Interviewer: What surface does this minibinder cover on small ribosomal subunit protein uS10?

The target sequence is MAFKDTGKTPVEPEVAIHRIRITLTSRNVKSLEKVCADLIRGAKEKNLKVKGPVRMPTKTLRITTRKTPCGEGSKTWDRFQMRIHKRLIDLHSPSEIVKQITSISIEPGVEVEVTIADA

The 91-residue starting binder is GNAELMKLIRKLIKTFRKIMALYKRLEEVDEEDEEEIEEIEEEIDEEFEDIEELIREILERASPDQRERVYELISHIMVRLYTAEFVAENR

The two are predicted to dock like this:
Amino acid sequence: MAFKDTGKTPVEPEVAIHRIRITLTSRNVKSLEKVCADLIRGAKEKNLKVKGPVRMPTKTLRITTRKTPCGEGSKTWDRFQMRIHKRLIDLHSPSEIVKQITSISIEPGVEVEVTIADA
Amino acid sequence: GNAELMKLIRKLIKTFRKIMALYKRLEEVDEEDEEEIEEIEEEIDEEFEDIEELIREILERASPDQRERVYELISHIMVRLYTAEFVAENR
């Protein structure tokens, strides 16, 4: 969905309800789950309609390196592996309230991206 | 040396910024402009190939003292890139 109709909605009386998708990404599953739980709790305290968290397939980055022999190191293949976990949370909310919810303490290493998912 | 590693890291950051800018363009482009969309997506693919090679070169040159910092840098970059990719795919 490349449909992104606005980066900014002028919000004066907050009657505009949007379908909002929060994408959470991290290498650390414990931190990711904590942030998801905190967001869902905040949304429920504000009586928002909440769906999620949806667990998306883990993205794995694998890079094999070949170290040049230097010093006493032998030629060995090193494997670099990084797993990146993703969760989705969908809300029906005014943008202002989502800002309040997402401004709660976000753990280091957890990337939070908020998009309007009206399509 | 250290100078070579720093040069590679600067290239990595430059490439990362370029990909993020391409995702921003993709977000802003007219959905009916299929030719522009395809061009942007092709450029993104090319830059991702560059990033993977840069990561390989950086990992091959990093000393044991630098390894943790390099890993954290790569981690931050890749988390942000995969987040942008996912958002773009789930428009």

Designer: It covers a face of beta strands, where the target's hydrophobic Leu61, Ile63, Phe80, Met82 and Ile84 lie among threonines and charged residues such as Arg27 and Lys59. The binder lays its second and third helices against them. All structures and binding outcomes here are computed, with no experimental test behind them.

Interviewer: Should I expect the binder substitutions Glu31 to His and Glu60 to Ala to leave binding intact, or change it?

Designer: Change it, for the worse, the prediction says. Glu31 sits in a loop with no stable target contact, while Glu60 in helix 2 rests against target Thr65 and hydrogen-bonds to the backbone of target Arg66. Alanine's side chain cannot do the same, which may be the cost, but the variant's placement is uncertain.

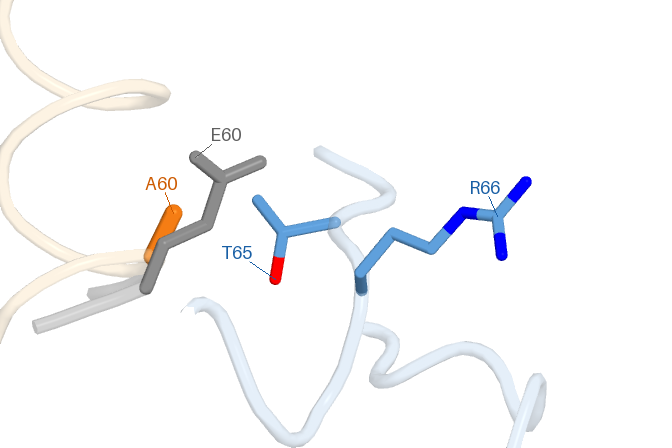
Glu60 to Ala near target Thr65 and Arg66, with the old side chain gray, the new one orange and target residues blue. Throughout, dashed lines are the polar contacts of just the one model drawn; the text goes by what most predictions agree on, which may be fewer bonds.

Interviewer: Rate Glu27 to Tyr with Glu31 to Lys: helps, hurts, or neutral?

Designer: Neutral, as modeled. Neither glutamate steadily engages the target. The new tyrosine in helix 1 only grazes target Thr115, and the lysine finds no lasting partner. The starting design stays the running best.

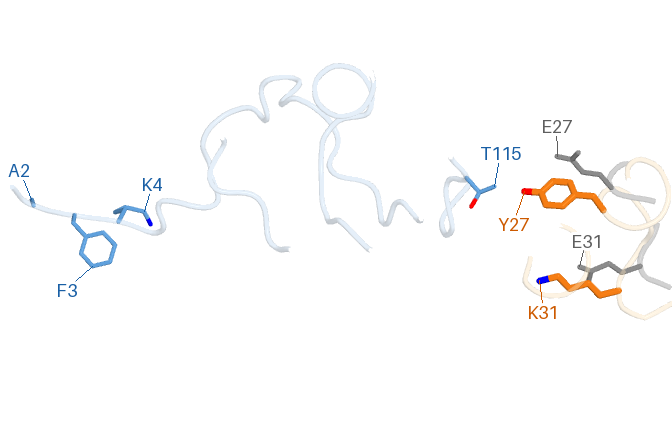
Glu27 to Tyr and Glu31 to Lys, with target Ala2, Phe3, Lys4 and Thr115.

Interviewer: How does Glu27 to Trp with Glu85 to Gly stack up against the running best?

Designer: Behind it on predicted binding. Tryptophan merely brushes target Thr115, while glycine gives up Glu85's salt bridge to target Lys59. That lost charge pair is the likelier cause, and glycine may also loosen helix 3.

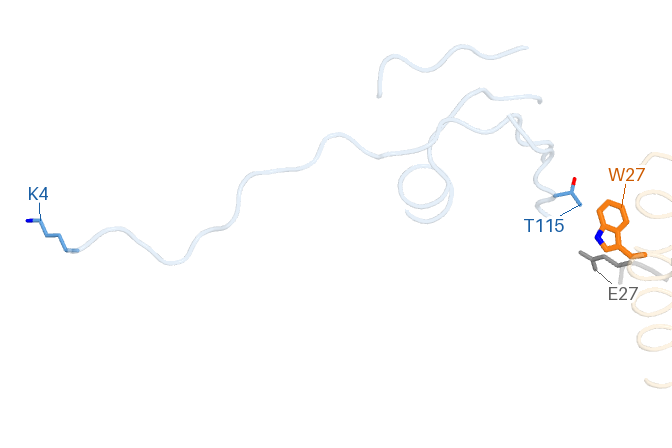
Glu27 to Trp, with target Lys4 and Thr115.

Interviewer: Would Glu31 to Val with Leu59 to Asn be a step backward?

Designer: Yes, predicted binding worsens sharply. Leu59 in helix 2 nestles against target Thr65 and Phe80, and polar asparagine is probably a poor partner for that aromatic ring. The variant has no reliable docked position, and the loop substitution could contribute.

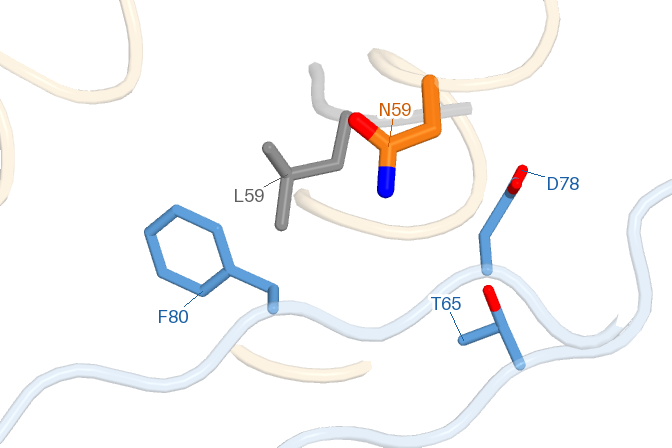
Leu59 to Asn, with target Thr65, Asp78 and Phe80.

Interviewer: Should Thr83 to Tyr with Asn90 to Tyr leave binding intact, or change it?

Designer: Change it, much for the worse, by the computed estimate. In helix 3, Thr83 hydrogen-bonds to target Thr25 and touches target Glu111, while Asn90 just reaches target Arg21. A bulky ring may not fit where threonine does, though the modeled complex is too uncertain to show that.

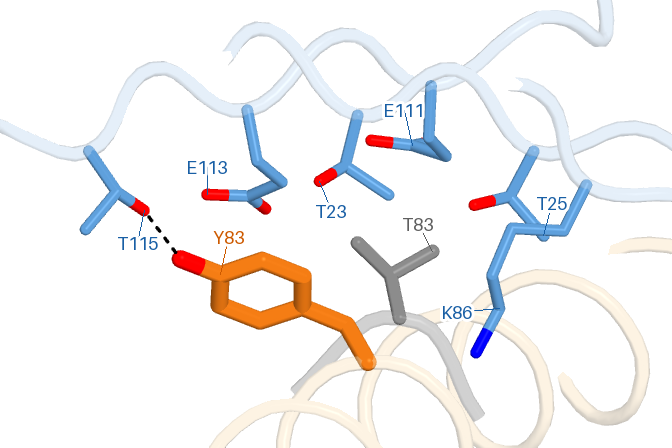
Thr83 to Tyr, with target Thr23, Thr25, Glu111 and Glu113.

Interviewer: Does Glu31 to Leu with Arg56 to Tyr help, hurt, or make no difference?

Designer: It hurts predicted binding badly. Arg56 in helix 2 lies against target Ile63, and a rigid ring may be unable to follow its flexible chain. The new contacts can't be trusted, and the loop substitution may share the blame.

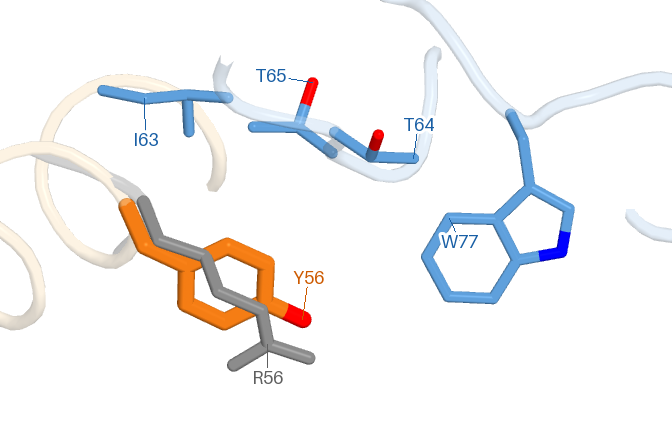
Arg56 to Tyr, with target Ile63, Thr64, Thr65 and Trp77.

Interviewer: Where does Glu27 to Phe with Ile55 to Lys stand against the running best?

Designer: Far behind it in the predictions. Ile55 in helix 2 makes a hydrophobic contact with target Ile63. The variant finds no convincing placement, plausibly because lysine brings a charge into that nonpolar patch.

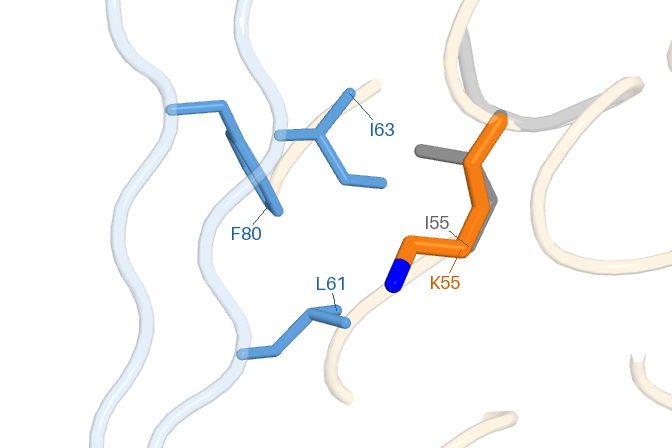
Ile55 to Lys, overlaid on the earlier design's pose, with target Leu61, Ile63 and Phe80.

Interviewer: Would Phe86 to Asp with Asn90 to Ile set the binder back?

Designer: Yes, binding is expected to worsen. Phe86 in helix 3 spreads across target Thr23, Met56, Lys86 and Leu88. Small, charged aspartate probably cannot cover that surface, even with a lysine nearby. The variant's geometry is unresolved, as is the isoleucine's role.

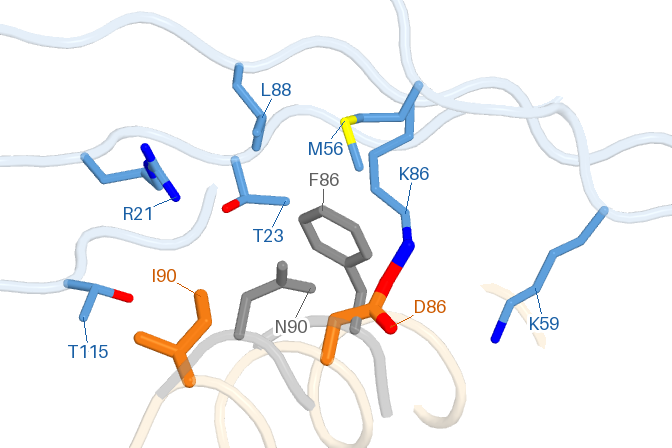
Phe86 to Asp and Asn90 to Ile, with target Arg21, Thr23, Met56, Lys86 and Leu88.

Interviewer: Should I expect binding to hold steady or shift with Ala62 to Leu and Ile74 to Trp?

Designer: Shift, for the worse, according to the model. Ala62, in a loop, hardly meets target Lys67, whereas Ile74 in helix 3 presses on target Phe80. Tryptophan may be too large there, but no dependable arrangement emerges to confirm it.

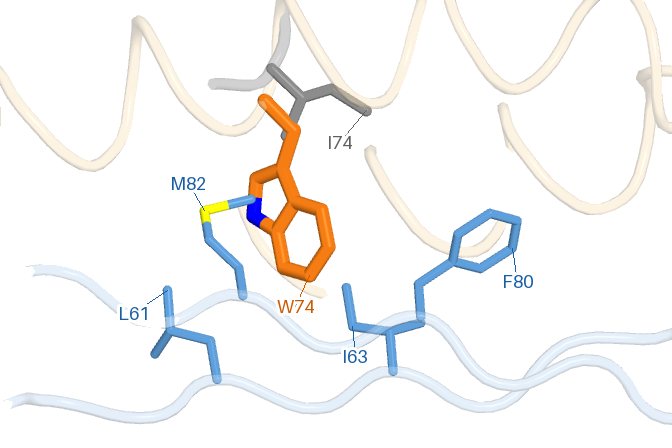
Ile74 to Trp, with target Leu61, Ile63, Phe80 and Met82.

Interviewer: Rate Val79 to Leu with Arg80 to Ser: helps, hurts, or neutral?

Designer: Helps, by a large predicted margin, and this variant becomes the running best. In helix 3, leucine keeps valine's contacts with target Thr25 and Ile84 and extends to target Ser26 and Glu111. Serine, like the arginine it replaces, only skims that glutamate.

Elsewhere, binder Arg56, Tyr82 and Phe86 pick up target Thr65, Leu61 and Thr25 respectively, while binder Tyr71 loses its hydrogen bond and packing with target Arg27. Leucine's longer reach looks like the explanation, but the substitutions come together, so neither can claim sole credit.

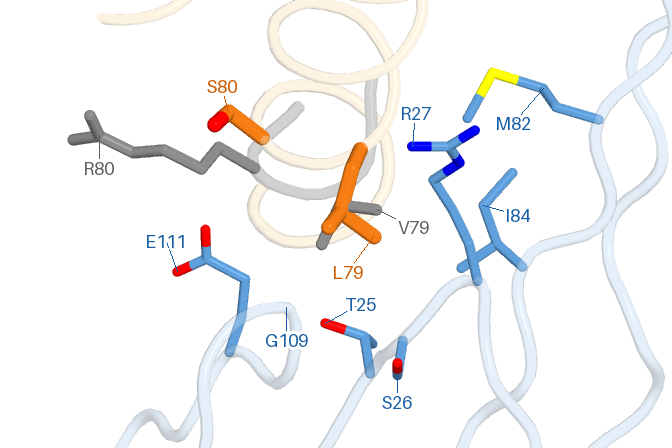
Val79 to Leu and Arg80 to Ser, with target Thr25, Ser26, Ile84 and Glu111.

Interviewer: How does Glu52 to Lys with Leu79 to Ile compare with that running best?

Designer: Far behind it, as computed. Glu52 in helix 2 lightly touches target Leu61 and Ile63, and lysine grazes only the latter. Isoleucine meets the same target residues as leucine, so its own contacts don't explain the drop. Binder Thr83 gains target Glu111, but binder Tyr82 loses target Leu61, and binder Phe86 loses target Thr25 and Met56. Helix 3 may be seated differently.

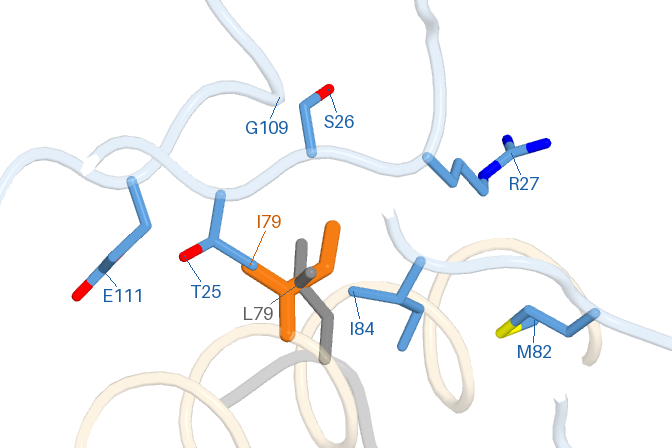
Leu79 to Ile, with target Thr25, Ser26, Ile84 and Glu111.

Interviewer: Would Glu27 to Tyr with Met78 to Val be a step backward?

Designer: Yes, modeled binding worsens. Tyrosine again only brushes target Thr115, and valine keeps methionine's contacts from helix 3 to target Leu61 and Met82. Hydrogen bonds appear from binder Arg56 to the target's Thr64 backbone and from binder Ser80 to target Glu111. However, binder Tyr82 leaves target Leu61, and binder Glu85's salt bridge to target Lys59 breaks. Shorter valine may fill the space less well.

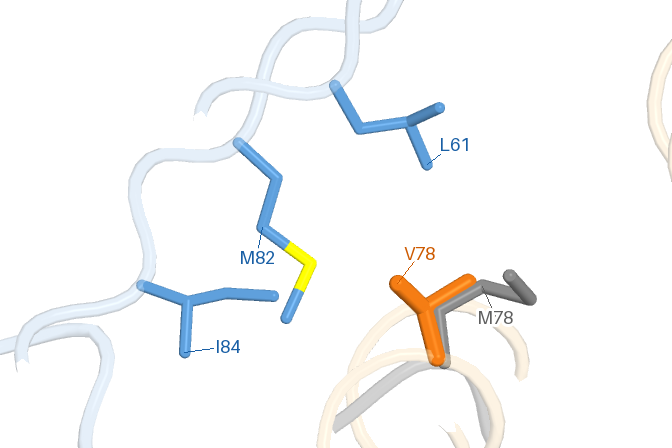
Met78 to Val, with target Leu61, Met82 and Ile84.

Interviewer: Should I expect Arg67 to Trp with Ser75 to Glu to preserve binding, or change it?

Designer: Change it, with a steep predicted decline. Both sit in helix 3. In the running best, Arg67 forms a salt bridge with target Asp78, and Ser75 lies against target Arg27 and Met82. Tryptophan cannot supply that bridge, but with the variant's position in doubt, this result alone singles out neither substitution.

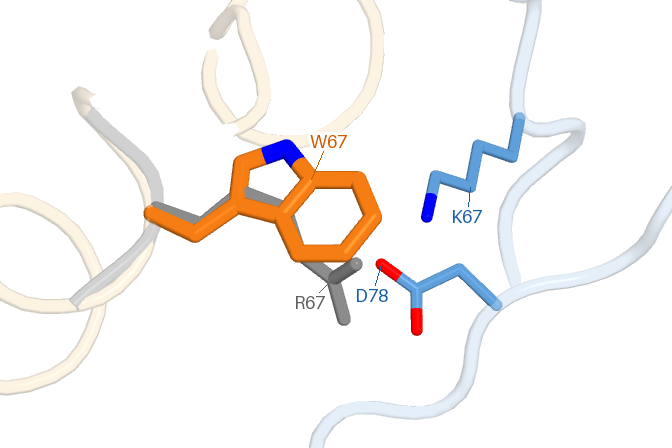
Arg67 to Trp, overlaid on the earlier design's pose, with target Lys67 and Asp78.

Interviewer: How would you rate Glu52 to Lys with Ser75 to Glu: helpful, harmful, or neutral?

Designer: Helpful to predicted binding, and both are carried into the running best. Lys52 settles against target Leu61. Glu75 keeps serine's contacts, adds target Phe80 and forms a salt bridge with target Arg27, which binder Glu72 gives up. Position 75 may be the better place to meet that charge.

Both substitutions also appear in variants that fare far worse. That points toward their partners there, Leu79 to Ile and Arg67 to Trp, as the harmful ones.

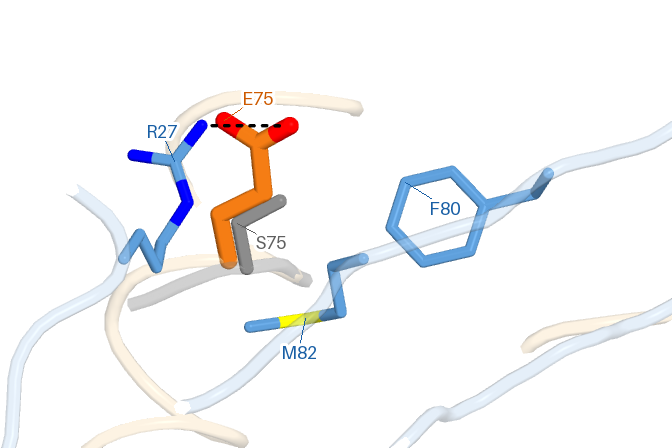
Ser75 to Glu, with target Arg27, Phe80 and Met82.

Interviewer: How does Glu27 to Tyr with Leu79 to Ile stack up against the running best?

Designer: Far behind it on expected binding. Isoleucine holds target Ile84 and Glu111 but loses target Thr25 and Ser26. Binder Phe86 also parts from target Arg87, and binder Asn90 from target Leu88. The tyrosine scarcely reaches target Thr115 and belongs to the earlier neutral variant, so suspicion falls on isoleucine. Like valine, it branches next to the backbone, which may suit this site poorly.

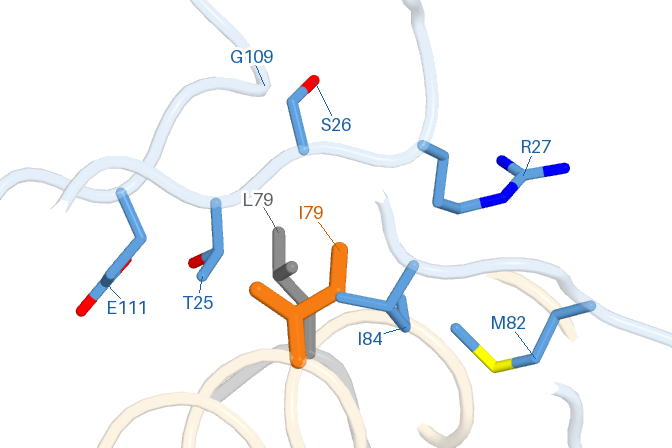
Leu79 to Ile, with target Thr25, Ser26, Arg27, Ile84 and Glu111.

Interviewer: On this running best, would Glu27 to Tyr with Met78 to Val lose ground?

Designer: Yes, predicted binding worsens here too. Tyrosine stays at the fringe of target Thr115, valine still meets target Leu61 and Met82, and binder Thr83 even gains packing against target Thr25. The contacts don't explain the decline, though both valine variants fit a preference for methionine's length and flexibility.

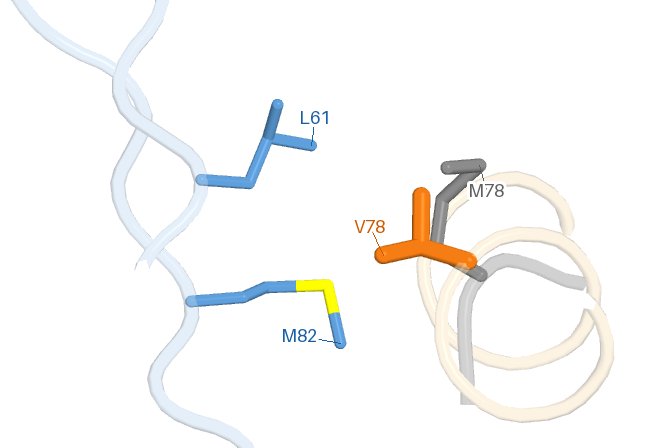
Met78 to Val, with target Leu61 and Met82.

Interviewer: Which design comes out best overall?

Designer: The one carrying Glu52 to Lys, Ser75 to Glu, Val79 to Leu and Arg80 to Ser. It is predicted to bind far better than the start, with a confidently modeled interface.

Its sequence is GNAELMKLIRKLIKTFRKIMALYKRLEEVDEEDEEEIEEIEEEIDEEFEDIKELIREILERASPDQRERVYELIEHIMLSLYTAEFVAENR

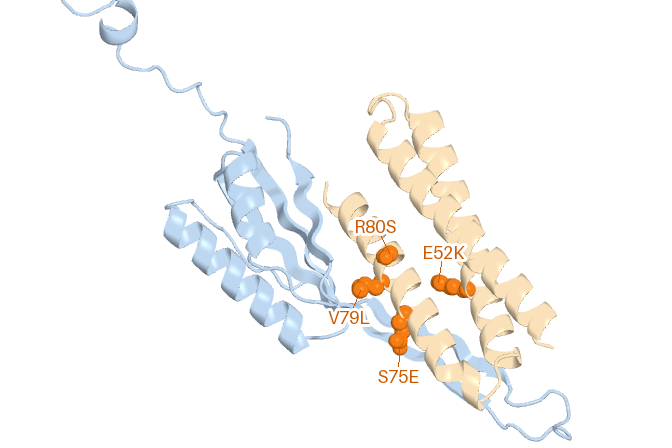
The whole final complex, with the target pale blue, the binder pale orange and side chains that differ from the start as orange spheres.

Interviewer: So what does this target want from a binder?

Designer: The predictions favor closely fitted hydrophobic side chains along its strands. Binder Ile55 covers target Ile63, binder Leu59 and Ile74 meet target Phe80, and flexible binder Met78 spans target Leu61 and Met82. Further along helix 3, they favor leucine at 79 against target Thr25, Ser26 and Ile84, a small hydrogen-bonding threonine at 83, and a broad aromatic ring at 86.

Around that core, they favor complementary charges: binder Arg67, Glu75 and Glu85 opposite target Asp78, Arg27 and Lys59 respectively. Binder Lys52, Arg56 and Glu60 add packing with their long side chains, while binder positions 27 and 31 offer little contact.

They disfavor polar or charged replacements at binder positions 55, 59 and 86, bulky rings at 56, 67, 74 and 83, branching next to the backbone at 78 and 79, and trimming the glutamates at 60 and 85. Because every variant pairs two substitutions, each single-position preference remains an inference.